A binder for this cupin domain protein from Actinomycetes faced a problem of mixed chemistry. The site placed acidic and basic side chains beside greasy ones, across helices, strands and loops. Burying the greasy parts could be favorable, but any polar group buried along with them would need a partner to replace the water it lost.

Target sequence: MTTWVLSGDDGRNGLTVARIRVVRPASRRPEDQRVHPGRDWFTVLSGTIELLLGEREVLVHEGEAASFSTMTPHAFGARGGPAEVIAVFDPDGERNHVDA

Starting binder, a 122-residue nanobody: DVQLVESGGGSVQAGGSLRLSCAASGRTSSIDVMAWFRQAPGKEREFVVAISWKDGSTSYADSVKGRFTISVDNAKDTVYLQMNSLKPEDTAVYYCAAEKKGPPFSPPTYYWGLGTQVTVSS

Here is the predicted structure of the unmutated complex.
């Protein structure tokens, strides 16, 4: 998995935009699923993403997007070859709490 | 580094209750999420529940929803798992876990406890 950060390094909005190249299938092991506060969004530029949400699987194809709560155990990977996505995530939830 | 110590495991009959504790020590200010996993003999490790220390939000596996309740005591850096209406299928070693902070989109890395045995007999 290769990541290019697109939003710059100022971090003032509390959001990061990244382009991600995904080459491996998602791990099916539950301990490889992440849980963290927030919400992620991504759109598929090319290929197909398999998004695992606990025991549920969602295929996200080229031109489609997904948004999900990251408190749900999750992992994602490529299905049938490499995929590329644009993702938006909040790596600093503390800034949002302070501002509100 | 963070150390996690589980306690409260034991044997109980089906329909009974147990309360597990996980005490965190060390650099605990770096922990945002605590979780419980379990592993029955011969099976893969299974997610049970997680809680955010920041906003108290929770996520439960479907198999335990409505029966298990997670809570935190921030003053003691301790997480509790109240397990009610226990079934033989709940028999497992229960592991407390805390996620190390890491780069976004990287695979998770956890601090792990040593585990505590829970046995539910018919």
């Amino acid at each position: 998995m290769t990541t290019w950060v697109l939003s710059g390094d100022d971090g003032r909005n509390g959001l990061t935009v990244a382009r991600i190249r995904v080459v491996r299938p998602a791990s099916r092991r539950p301990e490889d699923q992440r849980v963290h506060p927030g919400r992620d969004w991504f759109t598929v530029l090319s290929g197909t993403i398999e998004l695992l949400l606990g025991e549920r699987e969602v295929l996200v194809h080229e031109g489609e997007a997904a948004s999900f709560s990251t408190m749900t155990p999750h992992a994602f990977g490529a299905r049938g070859g490499p995929a590329e996505v644009i993702a938006v995530f909040d790596p600093d939830g503390e800034r949002n709490h302070v501002d509100a | 580094d963070v150390q996690l110590v589980e306690s409260g495991g034991g044997s109980v009959q089906a329909g009974g209750s147990l309360r597990l504790s996980c005490a965190a020590s060390g650099r605990t200010s770096s922990i945002d999420v605590m979780a419980w996993f379990r592993q029955a003999p011969g099976k893969e490790r299974e997610f049970v529940v997680a809680i955010s220390w920041k906003d108290g939000s929770t996520s439960y596996a479907d198999s335990v929803k409505g029966r298990f309740t997670i809570s935190v005591d921030n003053a003691k850096d301790t997480v509790y798992l109240q397990m009610n209406s226990l079934k033989p299928e709940d028999t497992a070693v229960y592991y407390c876990a805390a996620e190390k902070k890491g780069p976004p989109f990287s695979p998770p890395t956890y601090y792990w406890g040593l585990g505590t045995q829970v046995t539910v007999s018919s």

Residues were numbered sequentially along each chain, not by an antibody scheme. All structures here were computed, so every effect on binding is a prediction rather than a measurement.

## Round 1: E99Q and S106I

According to the model, E99Q and S106I together likely enhanced binding. The starting nanobody had no reliable docked position, but now two CDR3 residues made hydrogen bonds: Q99 to the backbone of target V35, and I106, through its own backbone, to target R34. Glutamine can donate a hydrogen bond where glutamate cannot, though neither replacement was tested alone. This design became the current lead.

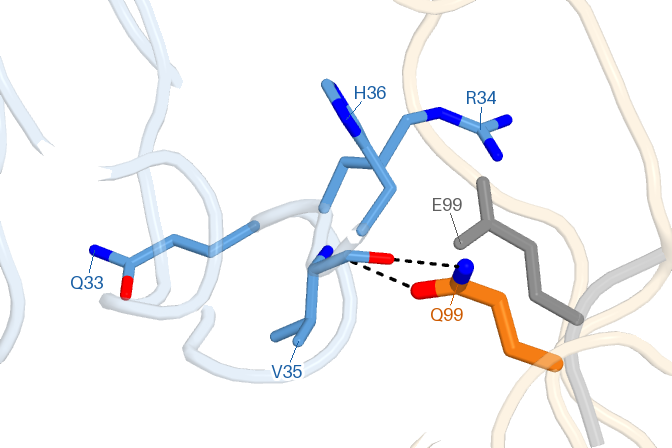
E99Q near target Q33, R34, V35 and H36, with the old side chain gray, the new one orange and target residues blue. Throughout, dashed lines are the polar contacts of just the one model drawn; the discussion ignores those that don't recur across predictions.

## Round 2: P103V and P108L

Relative to the current lead, P103V with P108L weakened the predicted association. In CDR3, P103 had made a backbone hydrogen bond to target R34, while P108 rested against target D32, Q33 and R34. The variant could not be placed with confidence, perhaps because removing two prolines loosened the loop.

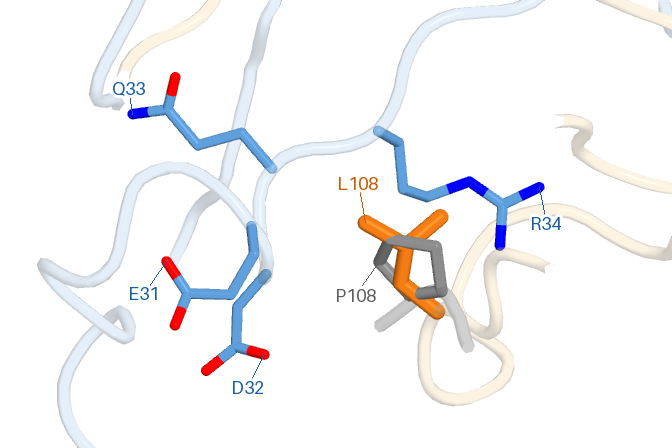
P108L beside target E31, D32, Q33 and R34.

## Round 3: S52P and F105W

The S52P and F105W variant was predicted to bind about as strongly as the lead. In CDR2, P52 kept serine's contact with target P37 and added M71. The larger W105 kept target F89 but traded I20 for T3, V5 and T16. Gains elsewhere, at target H36 and Q33, may have been offset by binder D55 and S57 losing their packing. The lead stayed unchanged.

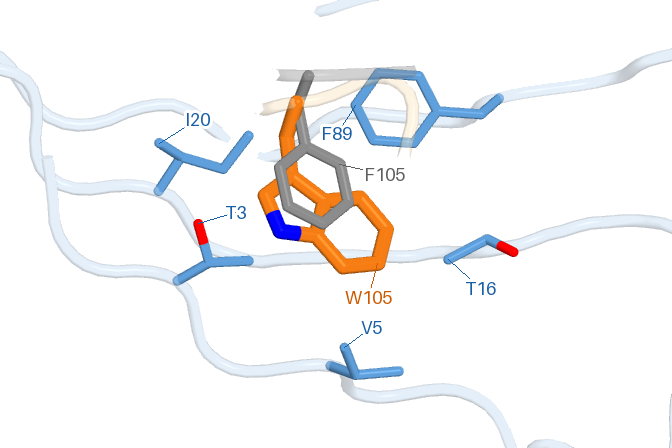
F105W among target T3, V5, T16, I20 and F89.

## Round 4: G102E

Following G102E, the complex showed impaired binding in the model. This CDR3 glycine had only grazed target R34, and although glutamate might have paired with that arginine, no dependable pose emerged. The loop may have needed glycine's small size or backbone freedom.

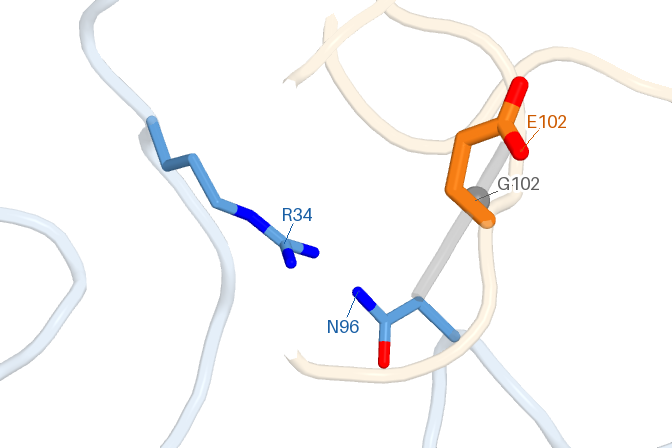
G102E near target R34 and N96.

## Round 5: P107H

Carrying P107H, the binder was expected to attach less firmly. Proline had lightly touched target D32 and R34. Histidine packed against that aspartate, but the backbone hydrogen bond from binder P103 to target R34 disappeared, suggesting that P107 helped to position its neighbors.

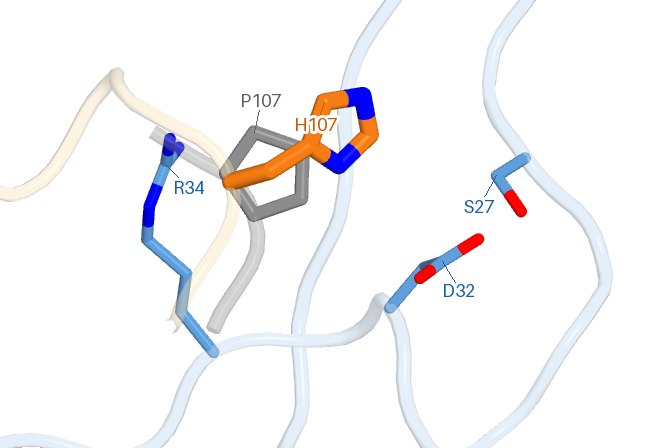
P107H beside target S27, D32 and R34.

## Round 6: S52D, K54S, S57G and P104H

The model indicated that S52D, K54S, S57G and P104H together likely diminished binding greatly. In CDR2, S52 had packed against target P37, S57 against M71, and K54 had formed a salt bridge with D92. In CDR3, P104 had lain against target F89. The variant had no convincing pose, and the blame could not be divided among four replacements.

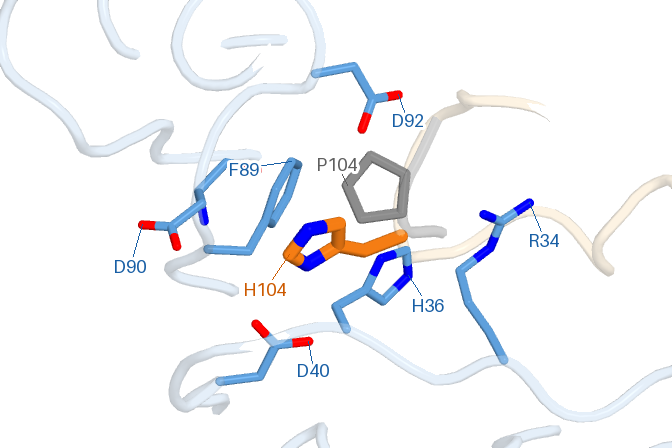
P104H amid target R34, H36, D40, F89, D90 and D92.

## Round 7: K54F and P107Q

Compared with the lead, K54F with P107Q weakened the modeled association. F54 gave up lysine's salt bridge to target D92 and found no lasting partner, while binder S52 lost target P37. Q107 packed against target D32 and hydrogen-bonded to it, but as in round 5, closer contact with that aspartate did not yield a better design.

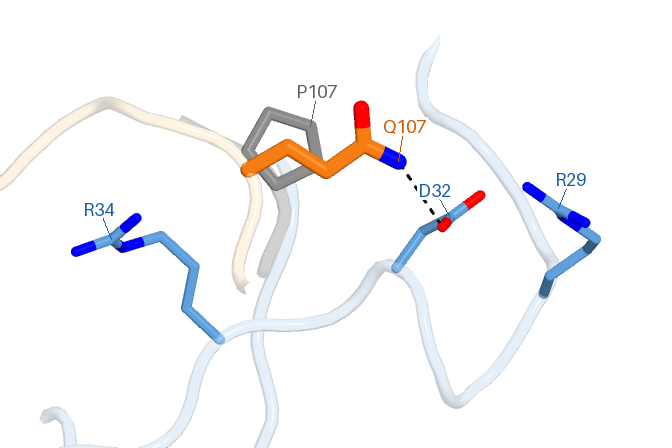
P107Q near target R29, D32 and R34.

## Round 8: D32N and F105M

The D32N and F105M variant was predicted to bind less strongly. In CDR1, the binder's D32 had brushed target R34, whereas neutral asparagine made no steady contact. M105 kept target I20 and F89 and added M1 and F76, and binder K54 replaced D55 against target P37. Losing a negative charge near R34 may have mattered, but the contacts did not settle the cause.

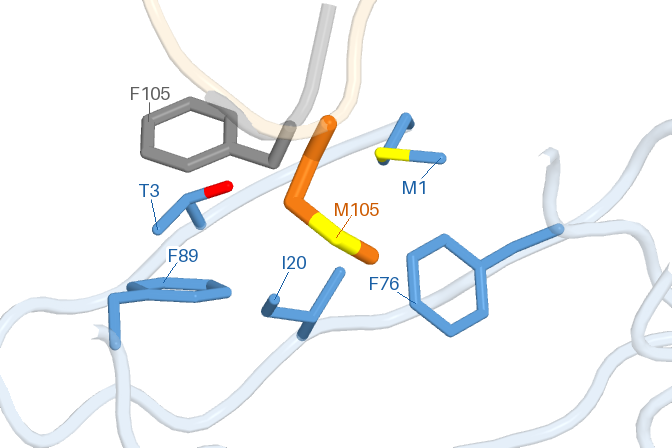
F105M among target M1, T3, I20, F76 and F89.

## Round 9: Y110E

After Y110E, predicted binding was severely impaired. This CDR3 tyrosine had packed against target E31, and the variant no longer docked convincingly. Placing one carboxylate beside another plausibly turned a useful contact into a repulsion.

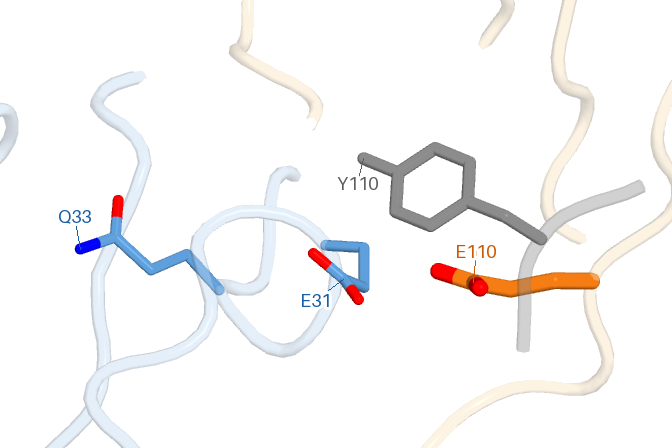
Y110E beside target E31 and Q33.

## Round 10: S59R and Q99K

With S59R and Q99K, the binder was predicted to attach less firmly. S59 in CDR2 had packed against target M71 and hydrogen-bonded to its backbone, while Q99 bonded to the backbone of target V35. No reliable pose remained. Long, charged side chains may have fitted poorly where neutral ones had met the target's main chain.

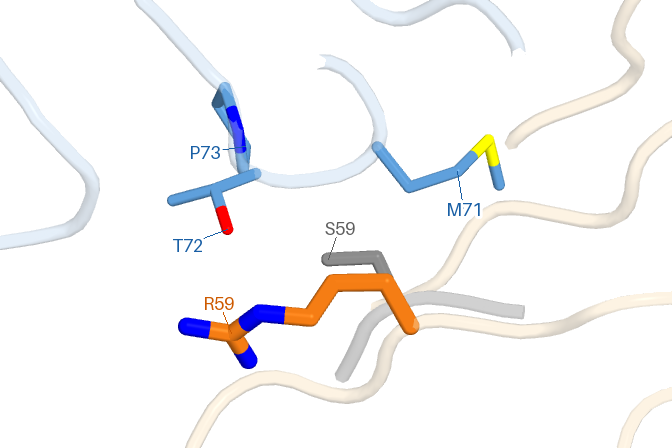
S59R near target M71, T72 and P73.

## Round 11: I106E

From what the model said, I106E likely enhanced binding greatly. Residue 106 kept its backbone hydrogen bond to target R34, and the surrounding loop engaged more fully. P104 and P107 gained backbone hydrogen bonds to target H36 and R34, respectively, and F105 reached target A18. Glutamate showed no salt bridge of its own, so it may have worked by letting CDR3 seat better. This became the current lead.

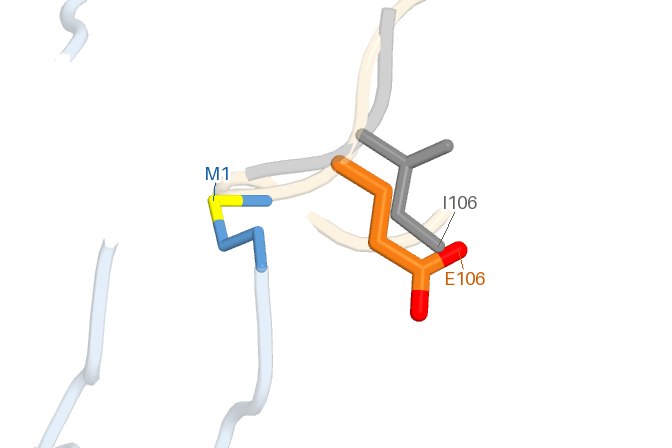
I106E with target M1.

## Round 12: D32E and F105L

Relative to the new lead, D32E with F105L sharply weakened the predicted association. Binder E32 gained a salt bridge with target R34 and packed against H36 and P37. L105 kept target I20 and F89 but exchanged A18, A87 and V88 for M1 and F76. Binder S52 gained target M71, but P104 lost its bond to target H36, and binder F37 and D55 lost packing. Those losses may have outweighed the salt bridge.

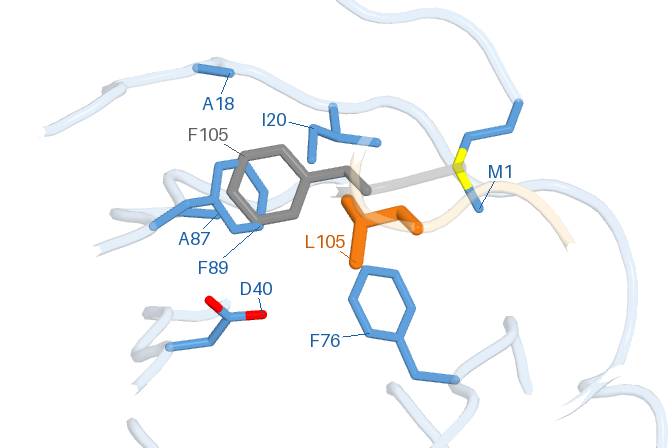
F105L among target M1, A18, I20, D40, F76, A87 and F89.

## Round 13: K54S

The K54S variant was predicted to bind more strongly, and it became the current lead. By this stage, lysine no longer bridged to target D92 and only skimmed P91. Serine made similarly faint contact with target P37, so the contacts offered little explanation for the gain.

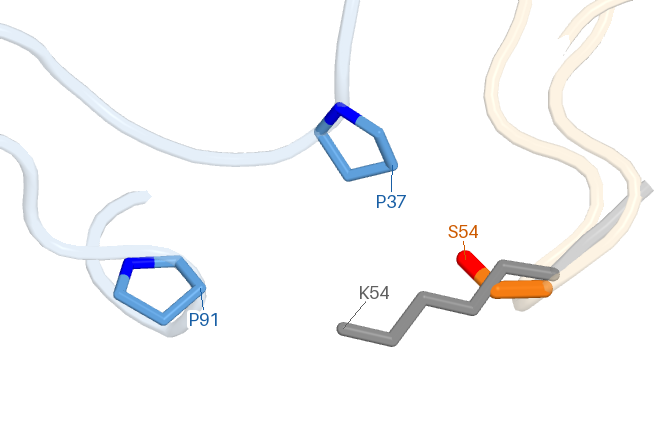
K54S near target P37 and P91.

## Round 14: D32E, V33A, F105L and Y110R

Following D32E, V33A, F105L and Y110R, the complex showed improved binding in the model. Binder E32 formed a salt bridge with target R34, the smaller A33 eased away from target V35, and L105 exchanged A18, I20, A87 and V88 for M1 and F76 while keeping F89. R110 retained tyrosine's packing on target E31 and added hydrogen bonds to the backbone of E31 and Q33. Binder Q99 and P107 gained packing, although P104 and P107 lost their backbone bonds.

All four replacements passed into the lead. D32E and F105L had fared badly in round 12, so their effect apparently depended on the accompanying residues at 33, 54 or 110.

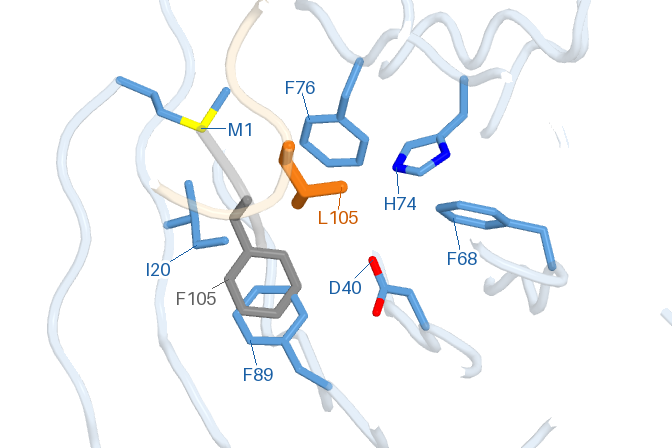
F105L among target M1, I20, D40, F68, H74, F76 and F89.

## Round 15: A33V, S52L, D55E and L105I

Carrying A33V, S52L, D55E and L105I, the binder was expected to attach far less firmly. A33 had lightly touched target V35, S52 and D55 had shared target P37, and L105 had met target M1, F76 and F89. The variant had no trustworthy pose. Three larger side chains and a differently branched one may have crowded the interface.

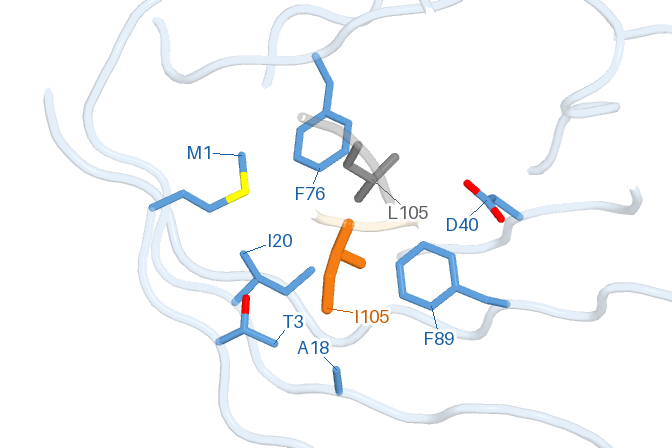
L105I among target M1, T3, A18, I20, D40, F76 and F89.

## Round 16: P103L and L105F

The model suggested that P103L with L105F likely diminished binding. L103 preserved the backbone hydrogen bond to target R34. F105 kept target F76 and F89 and added I20, D40 and A87, but both it and E106 lost target M1. Either that loss or the missing proline could have been responsible.

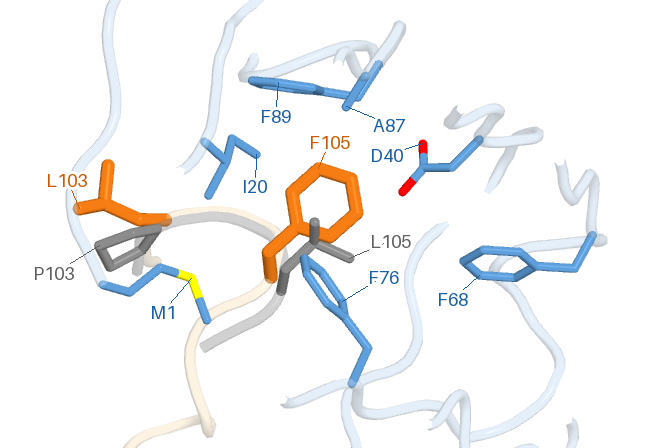
L105F and P103L, with target M1, I20, D40, F68, F76, A87 and F89.

## Round 17: P108G

Against the current lead, P108G greatly weakened the predicted association. Proline had packed against target D32, Q33 and R34, whereas glycine only brushed D32 and R34. Binder F37 also lost target P30, and P107 lost target D32. The ring probably supplied both contact surface and stiffness.

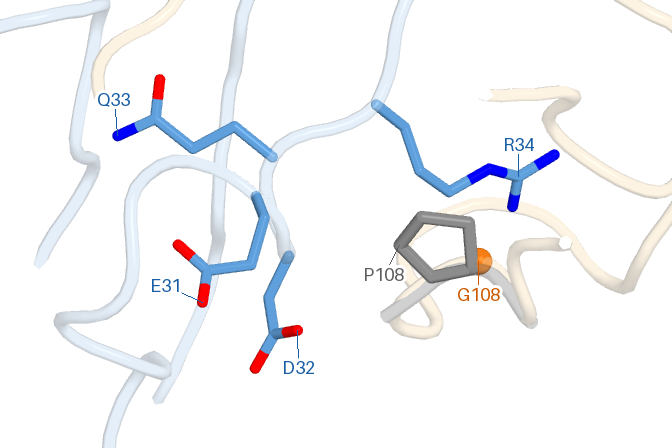
P108G beside target E31, D32, Q33 and R34.

## What this target wants

The best design came from round 14. It carried D32E, V33A, K54S, E99Q, F105L, S106E and Y110R, had a confidently modeled interface, and was predicted to bind far better than the start.

Final sequence: DVQLVESGGGSVQAGGSLRLSCAASGRTSSIEAMAWFRQAPGKEREFVVAISWSDGSTSYADSVKGRFTISVDNAKDTVYLQMNSLKPEDTAVYYCAAQKKGPPLEPPTRYWGLGTQVTVSS

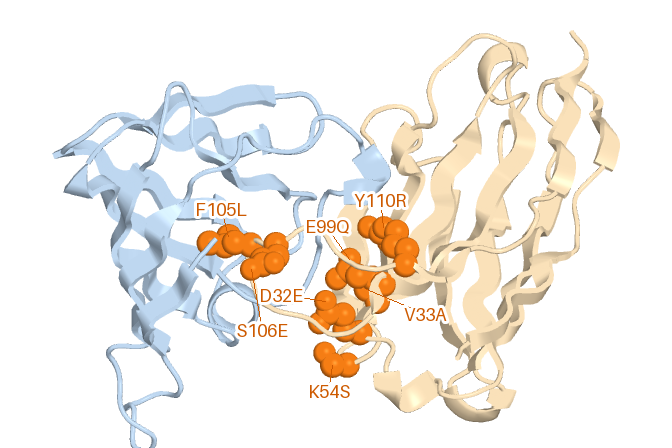
The final complex, with the target pale blue, the binder pale orange and side chains that differ from the start as orange spheres.

The predictions favored a binder organized around the target's P30 to P37 stretch. Target R34 took backbone hydrogen bonds from binder P103 and E106 and a salt bridge from binder E32. Glutamate at 106 gave the largest gain from a single replacement. Neutral Q99 suited the backbone of target V35, and R110 suited the region around target E31, where framework F37 and W112 also packed.

The greasy patch around target F89 was met by P104 and a hydrophobic residue at 105, with leucine favored only in the right combination. In CDR2, the preferred designs kept small serines at 52, 57 and 59 against target P37 and M71, and serine over lysine at 54.

The predictions argued against an acid at 110 or 102, and against giving up the CDR3 prolines, most clearly P107 and P108. They also warned against judging a replacement by its new contacts alone, since several variants gained one while losing others nearby.